User: The target is a bacterial globin: MQALDPFGSIYAKVGSEKPFFSLVEAFYALVEQDEILRPLYPEDLTPAKEHLALFLIQRSGGRNTYSLERGHPRMRARHMPFKIGQKERDAWVKNMNQAIGETPEFTPHKEVMQDFFSEFATFMINQPH
The starting antibody Fv, numbered sequentially along each chain, is: VH: EVQLQESGAELMKPGASVKISCKATGYVNKSDLTEWIKQRPGHSLEWIGEINPETGETYYNEKVKGKVTFTADASSNTAYMQLSSLTSEDSAVYYCARSFFVISYWGQGTTLTVSS VL: DIELTQSPATLSVTPGDSVSLSCRASQSVFLNLHWYQQKSHESPRLLIKYGSVRLSGIPSRFSGSGSGTDFTLSINSVETEDFGVYFCQQRASDPFTFGGGTKLDIK

Predicted starting complex, target first:
């Protein structure tokens, strides 16, 4: 079971932080144009980009800046003021899968990346009221 | 590749406090949370709450409000759960667990017996 | 709190039988439902995450299905090492609650 974290070794396989920032830039460019996702984010997307990139770097085995600054996403999600349901989850995954396709350094790891983001998006669903 | 070692069994009197430890060894992922789960004999599992061992941030099941306090020592990869004002209802096996999305590792359990 | 109702409470079978265990949630948990096995005198062990995703090292005779409120754990051709208690857990809404368990006993 311990060996079941394929995403946790991705940082070592890509070797630098740059692909994670490129992925996040591509992802949020898509979010900017997405009528379902855009309303969930503040006007300035810069903090969201930095937070997501640092999170992915740490979670994939890179430096632990995210934990030192932001804590665990589950703790953050408990303070979110709006509902995330199936519609938002599916839009998020669709845009992230496209961003993966636009980031060549992740091509050898596409399935691992897609599986992780599918799980992450489902993890973030608030329950319906 | 990660092992969670809990402190040993405890025999306590009502009204006392106890502190249970959970040490993670091996390739510990610093992004994981430590969760605590209670199992009374003949009962199901009951989620108590969780702590981020790196930041100290906590979340508790509302029904343990005032009963339980989580702490952690990030340098030793050790989390702690303190139970206060013990009653016979606190007699149970207490598990620690580690998770990012789902629980990946469980401790061996700490048996707490509270008897007068 | 989201309540999880597992049925049956006890299931007595002979090795080789195939069984299905039910977990029903009081409200939708989407796919955020996970199955654990607890053998006598052991800690729980995650078998299946997100209703249907079997963990590495878990025998293929275990499978899960369902979404929303109704979930099923199936064991095709029960083996002697499969006897124990099976719990479902939802992780969709705080607090993360468990079902009451299904005890799988030898007949």
């Amino acid at each position: 079971m311990q060996a079941l974290d394929p995403f946790g070794s991705i940082y070592a396989k890509v070797g630098s932080e740059k692909p994670f920032f490129s992925l996040v830039e591509a992802f949020y460019a898509l979010v900017e144009q997405d009528e379902i996702l855009r309303p969930l984010y503040p006007e300035d997307l810069t903090p969201a980009k930095e937070h997501l990139a640092l999170f992915l770097i740490q979670r994939s085995g890179g430096r632990n800046t995210y934990s030192l600054e932001r804590g665990h996403p589950r703790m953050r999600a408990r303070h979110m003021p709006f509902k995330i349901g199936q519609k938002e989850r599916d839009a998020w995954v669709k845009n992230m899968n496209q961003a993966i396709g636009e980031t060549p350094e992740f091509t050898p790891h596409k399935e691992v990346m897609q599986d992780f983001f599918s799980e992450f998006a489902t993890f973030m669903i608030n329950q319906p009221h | 590749e990660v092992q969670l070692q809990e402190s040993g069994a405890e025999l306590m009197k009502p009204g006392a406090s106890v502190k249970i430890s959970c040490k993670a060894t091996g390739y510990v992922n610093k992004s994981d949370l430590t969760e605590w789960i209670k199992q009374r004999p003949g009962h199901s599992l009951e989620w108590i709450g969780e702590i981020n061992p790196e930041t100290g941030e906590t979340y508790y099941n509302e029904k343990v409000k005032g009963k339980v306090t989580f702490t952690a020592d990030a340098s030793s990869n050790t989390a702690y759960m303190q139970l206060s004002s013990l009653t016979s209802e606190d007699s149970a096996v207490y598990y620690c667990a580690r998770s990012f999305f789902v629980i990946s590792y469980w401790g061996q359990g700490t048996t707490l017996t509270v008897s007068s | 709190d989201i309540e999880l109702t597992q049925s049956p409470a006890t299931l007595s079978v002979t090795p080789g039988d195939s069984v299905s265990l039910s977990c029903r949630a009081s409200q939708s948990v989407f796919l955020n439902l996970h199955w654990y096995q607890q053998k006598s005198h052991e800690s729980p062990r995650l078998l299946i995450k997100y209703g249907s995703v079997r963990l590495s090292g878990i025998p293929s005779r275990f499978s899960g299905s369902g979404s929303g409120t109704d979930f099923t754990l199936s064991i095709n051709s029960v083996e002697t090492e499969d006897f124990g208690v099976y719990f479902c857990q939802q992780r969709a809404s705080d607090p993360f609650t468990f079902g009451g368990g299904t005890k799988l006993d030898i007949k």

Advisor: Every structure and binding effect here is a computational prediction, not a measurement.

User: In the first trial, does histidine in place of heavy Ser31 leave binding intact?

Advisor: Yes, and it is predicted to improve it. Serine in this first heavy loop only grazes the target. Histidine rests against target Gln58 and Arg59 and hydrogen-bonds to the Gln58 backbone, apparently bridging a gap. The change joins the baseline.

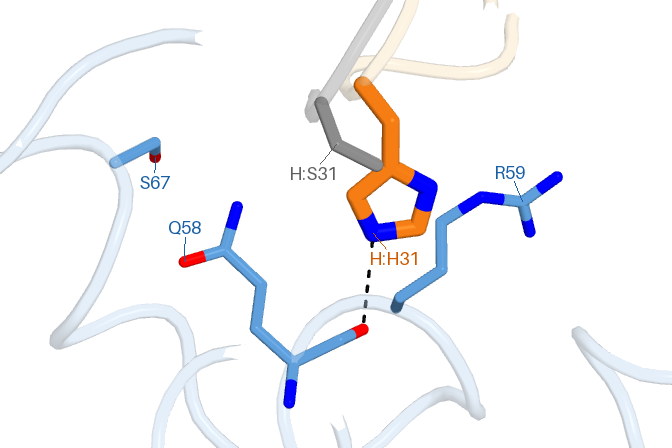
Histidine in place of heavy Ser31 near target Gln58 and Arg59, with the old side chain gray, the new orange and the target blue. Each close-up shows one of several predicted models, with close polar atoms joined by dashes; some don't hold up in repeat predictions, and the text doesn't count them.

User: Will the target be bound less tightly with phenylalanine in place of light Asp94?

Advisor: Yes, less tightly, by prediction. Aspartate in this third light loop forms a salt bridge with target Arg78. Phenylalanine still touches that arginine but cannot pair with its charge, the likely cost. Asp94 stays.

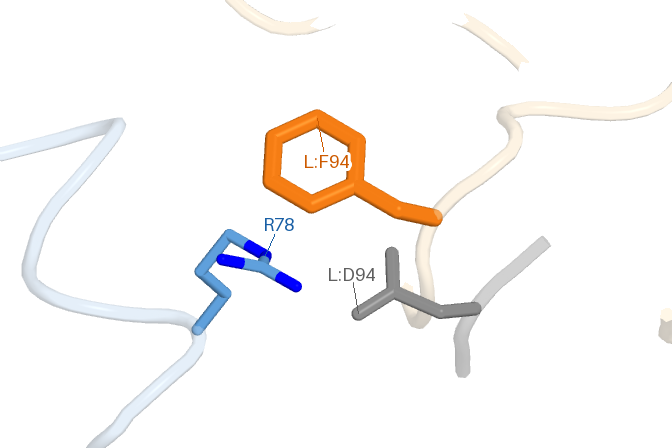
Phenylalanine in place of light Asp94, beside target Arg78.

User: How would binding shift with methionine in place of heavy Tyr59?

Advisor: It would likely weaken, so Tyr59 remains. Both residues, in the second heavy loop, lie against target Met75 and Arg78. Heavy Phe100 loses a backbone hydrogen bond to target His72, but other bonds appear, so the contacts offer no clear explanation.

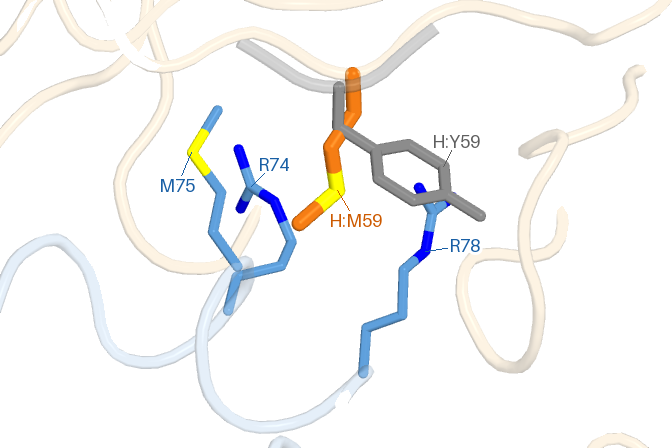
Methionine in place of heavy Tyr59, near target Met75 and Arg78.

User: Does binding survive histidine in place of light Ser56?

Advisor: Yes, essentially untouched in the prediction. Histidine in this second light loop leans on target Gln2, which serine only brushes. Contact with the target's possibly flexible tip seems worth little, and the baseline stands.

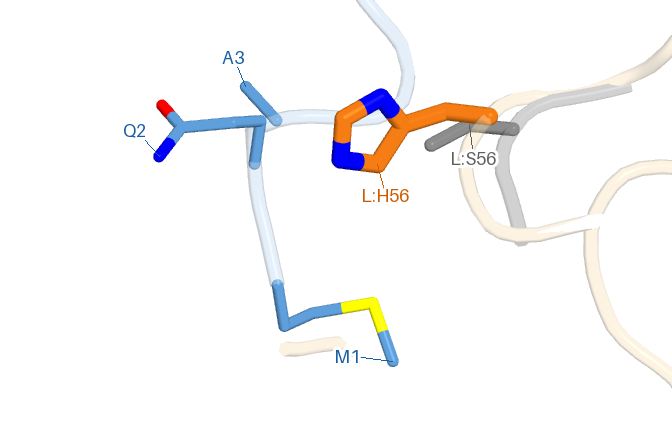
Histidine in place of light Ser56, near target Gln2.

User: Is the target held less tightly with aspartate in place of heavy Glu57?

Advisor: No, about equally tightly, the prediction suggests. Both acids touch target Met75 from the second heavy loop without forming a salt bridge, so the extra length seems unimportant. The change is not kept.

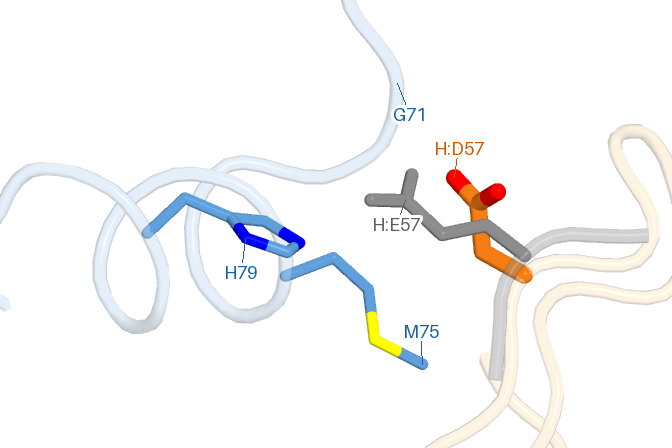
Aspartate in place of heavy Glu57, near target Met75.

User: What would alanine in place of heavy Phe101 do to binding?

Advisor: It would probably weaken it greatly. From the third heavy loop, phenylalanine nestles against target Phe116, Glu119, Phe120 and Phe123. Alanine keeps only Phe123 of these, and light Tyr50 loses its hydrogen bond to Glu119. A new backbone bond to target Arg74 apparently cannot make up for vacating this aromatic patch. Phe101 stays.

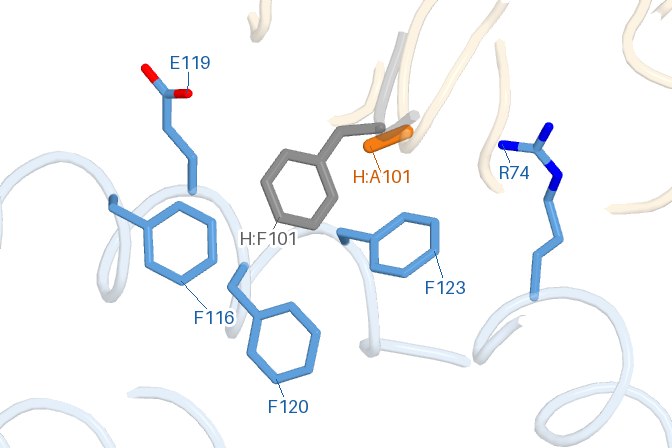
Alanine in place of heavy Phe101, near target Phe116, Phe120 and Phe123.

User: Does glutamine in place of heavy Phe101 preserve binding?

Advisor: No, it is predicted to impair it, though less than alanine. Glutamine reaches target Phe120 and Phe123 but misses Phe116 and Glu119, and the light Tyr50 hydrogen bond goes again. Its size probably helps, but a polar amide seems a poor substitute for the ring, which is retained.

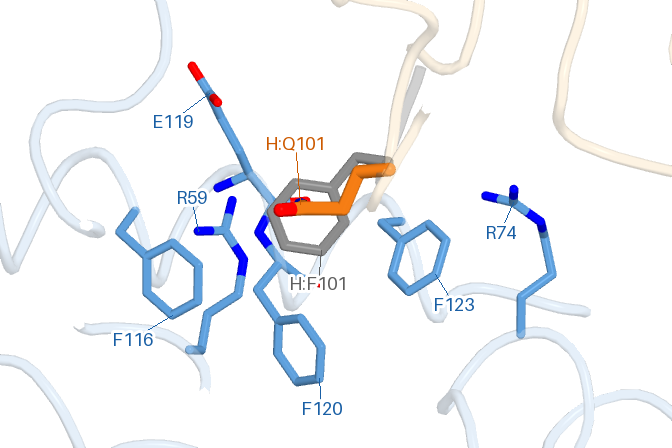
Glutamine in place of heavy Phe101, near target Phe116, Phe120 and Phe123.

User: Will the hold loosen with aspartate in place of heavy Asn29?

Advisor: Yes, it is expected to loosen. Asparagine in the first heavy loop hydrogen-bonds to target Asp5. Aspartate gives up that bond and sets two negative charges close together, where they presumably repel. The baseline keeps Asn29.

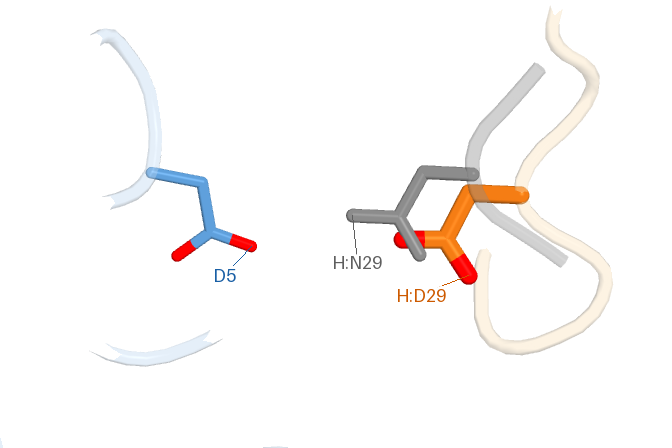
Aspartate in place of heavy Asn29, beside target Asp5.

User: How would binding respond to tryptophan in place of heavy Leu33?

Advisor: It would likely weaken sharply. Leucine in the first heavy loop sits against target His72. With tryptophan, no reliable binding arrangement emerges, so its contacts cannot be read. The large ring may simply not fit. Leu33 remains.

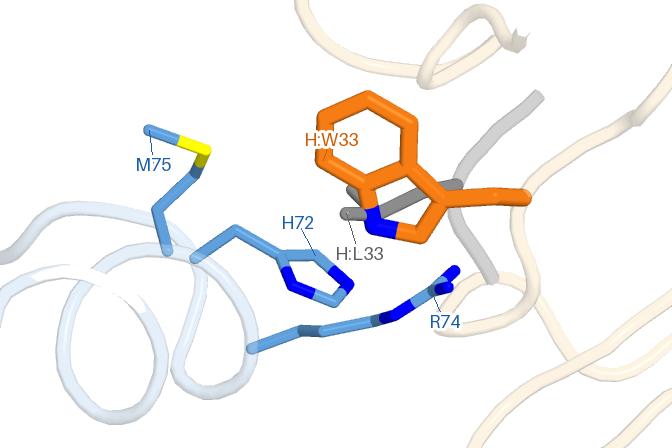
Tryptophan in place of heavy Leu33, near target His72, Arg74 and Met75.

User: Is binding maintained with histidine in place of light Asn32?

Advisor: Yes, and the prediction is that it improves. Asparagine in the first light loop hardly reaches target Thr122 and Phe123. Histidine lies against Phe123 and hydrogen-bonds to the backbone of target Ile125, while neighboring light Phe30 and Leu31 gain contacts. A polar ring seems to suit a spot offering both packing and a backbone partner. This change enters the baseline.

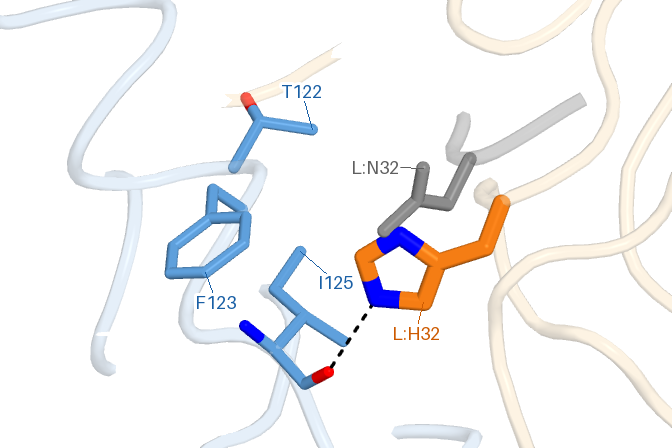
Histidine in place of light Asn32, near target Thr122, Phe123 and Ile125.

User: Will the target be bound less tightly with threonine in place of light Phe96?

Advisor: No, predicted binding is about the same. Phenylalanine in the third light loop presses on target Arg74, which threonine scarcely touches. The arginine loses its bonds to heavy Glu35, Ser99 and Phe100 but gains a salt bridge to light Asp94, which may compensate. The baseline is unchanged.

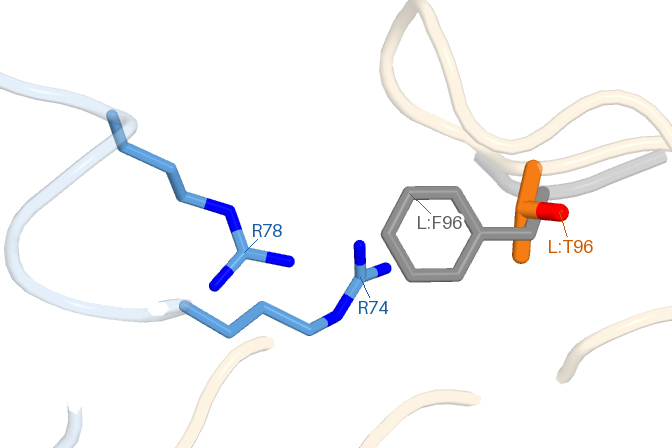
Threonine in place of light Phe96, near target Arg74 and Arg78.

User: How would binding shift with phenylalanine in place of light Tyr50?

Advisor: It would probably weaken. The ring, in the second light loop, still covers target Glu119 and Thr122 and adds Phe123. But the hydrogen bond to Glu119 goes with the hydroxyl, and light Phe96 slips off target Arg74. The hydroxyl seems worth more than the added packing, so Tyr50 stays.

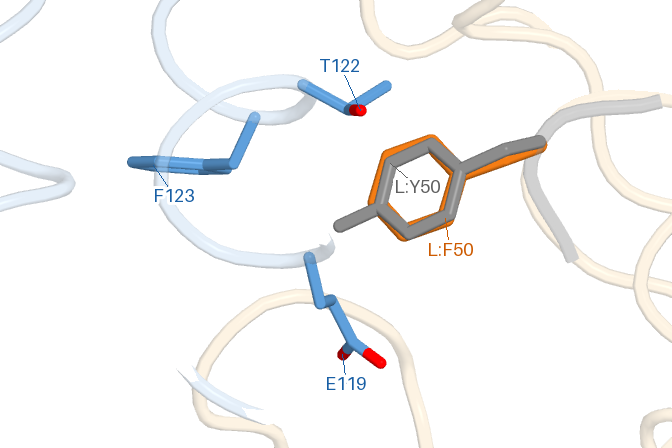
Phenylalanine in place of light Tyr50, near target Glu119, Thr122 and Phe123.

User: Does phenylalanine in place of heavy Asn29 leave binding intact?

Advisor: No, it impairs modelled binding and is dropped. The bond to target Asp5 disappears, and the ring finds no stable partner. The binder shifts, gaining bonds to target Arg59 but losing those from heavy His31 to target Gln58 and heavy Glu35 to target Arg74. Both replacements for Asn29 forfeit the Asp5 bond, suggesting that it matters.

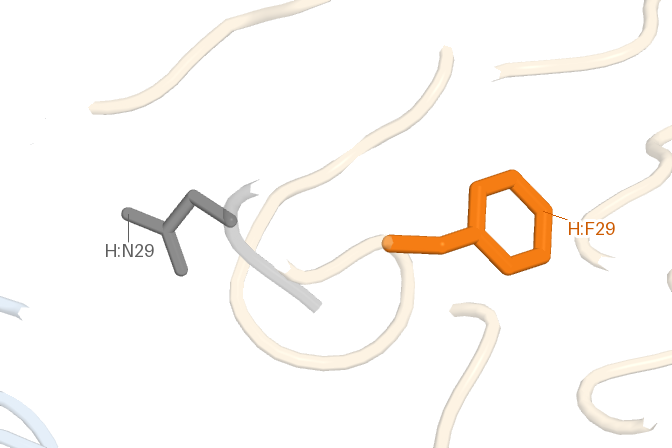
Phenylalanine in place of heavy Asn29, with the old binder overlaid on the new pose and no target residue near enough to draw.

User: Is the target held less tightly with proline in place of light Leu31?

Advisor: No, more tightly, by prediction. Leucine touches target Thr122, while proline touches both Thr122 and Ile125. Light Phe30 trades its contacts with target residues 125 to 127 for packing and a backbone hydrogen bond with target His129, which light Ser28 also reaches. Proline restricts the backbone and may hold this first light loop in a favorable shape. The change is kept.

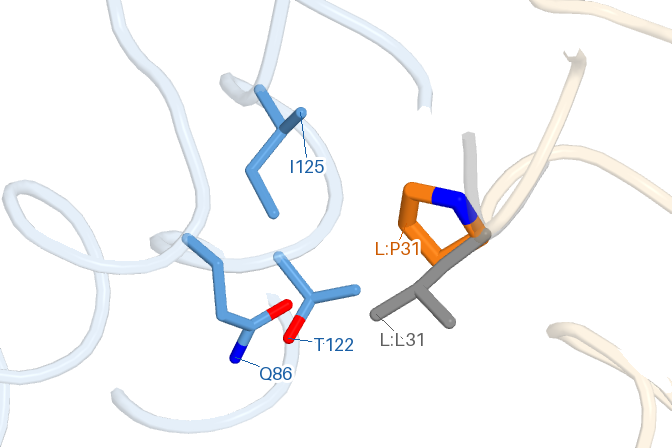
Proline in place of light Leu31, near target Thr122 and Ile125.

User: Which design comes out best overall?

Advisor: The one combining heavy His31, light His32 and light Pro31, predicted with a confident interface and far better binding than the start: VH: EVQLQESGAELMKPGASVKISCKATGYVNKHDLTEWIKQRPGHSLEWIGEINPETGETYYNEKVKGKVTFTADASSNTAYMQLSSLTSEDSAVYYCARSFFVISYWGQGTTLTVSS VL: DIELTQSPATLSVTPGDSVSLSCRASQSVFPHLHWYQQKSHESPRLLIKYGSVRLSGIPSRFSGSGSGTDFTLSINSVETEDFGVYFCQQRASDPFTFGGGTKLDIK

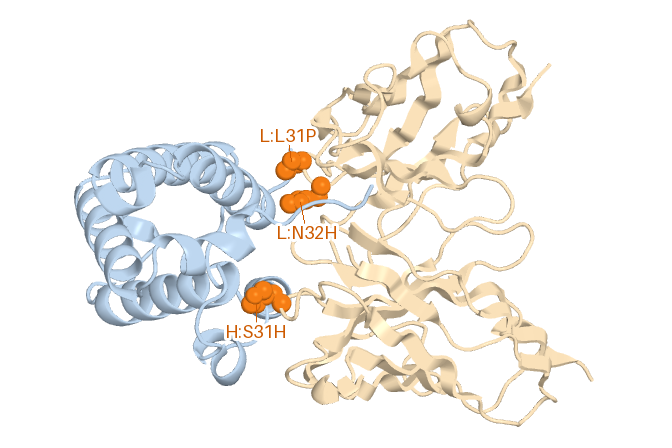
The whole final complex, with the target pale blue, the binder pale orange and the changed side chains as orange spheres.

User: What does this target want from a binder?

Advisor: The predictions favor an aromatic ring at heavy 101 against target Phe116, Phe120 and Phe123, a moderately sized leucine at heavy 33, and tyrosine at heavy 59. Heavy Phe100 and the salt bridges from heavy Glu35 and Glu50 to target Arg74 also line the modelled interface, though no trial replaces those residues.

They favor matched polar partners: light Asp94 for target Arg78, the light Tyr50 hydroxyl for target Glu119, and heavy Asn29 for target Asp5. The gains come from histidines at heavy 31 and light 32, which both pack and bond to the target's backbone, and from proline at light 31. Heavy 57, light 56 and light 96 each tolerate the one change tried.

The predictions argue against a small or polar residue at heavy 101, tryptophan at heavy 33, an acid facing target Asp5, and trading matched polar groups for plain hydrophobic rings.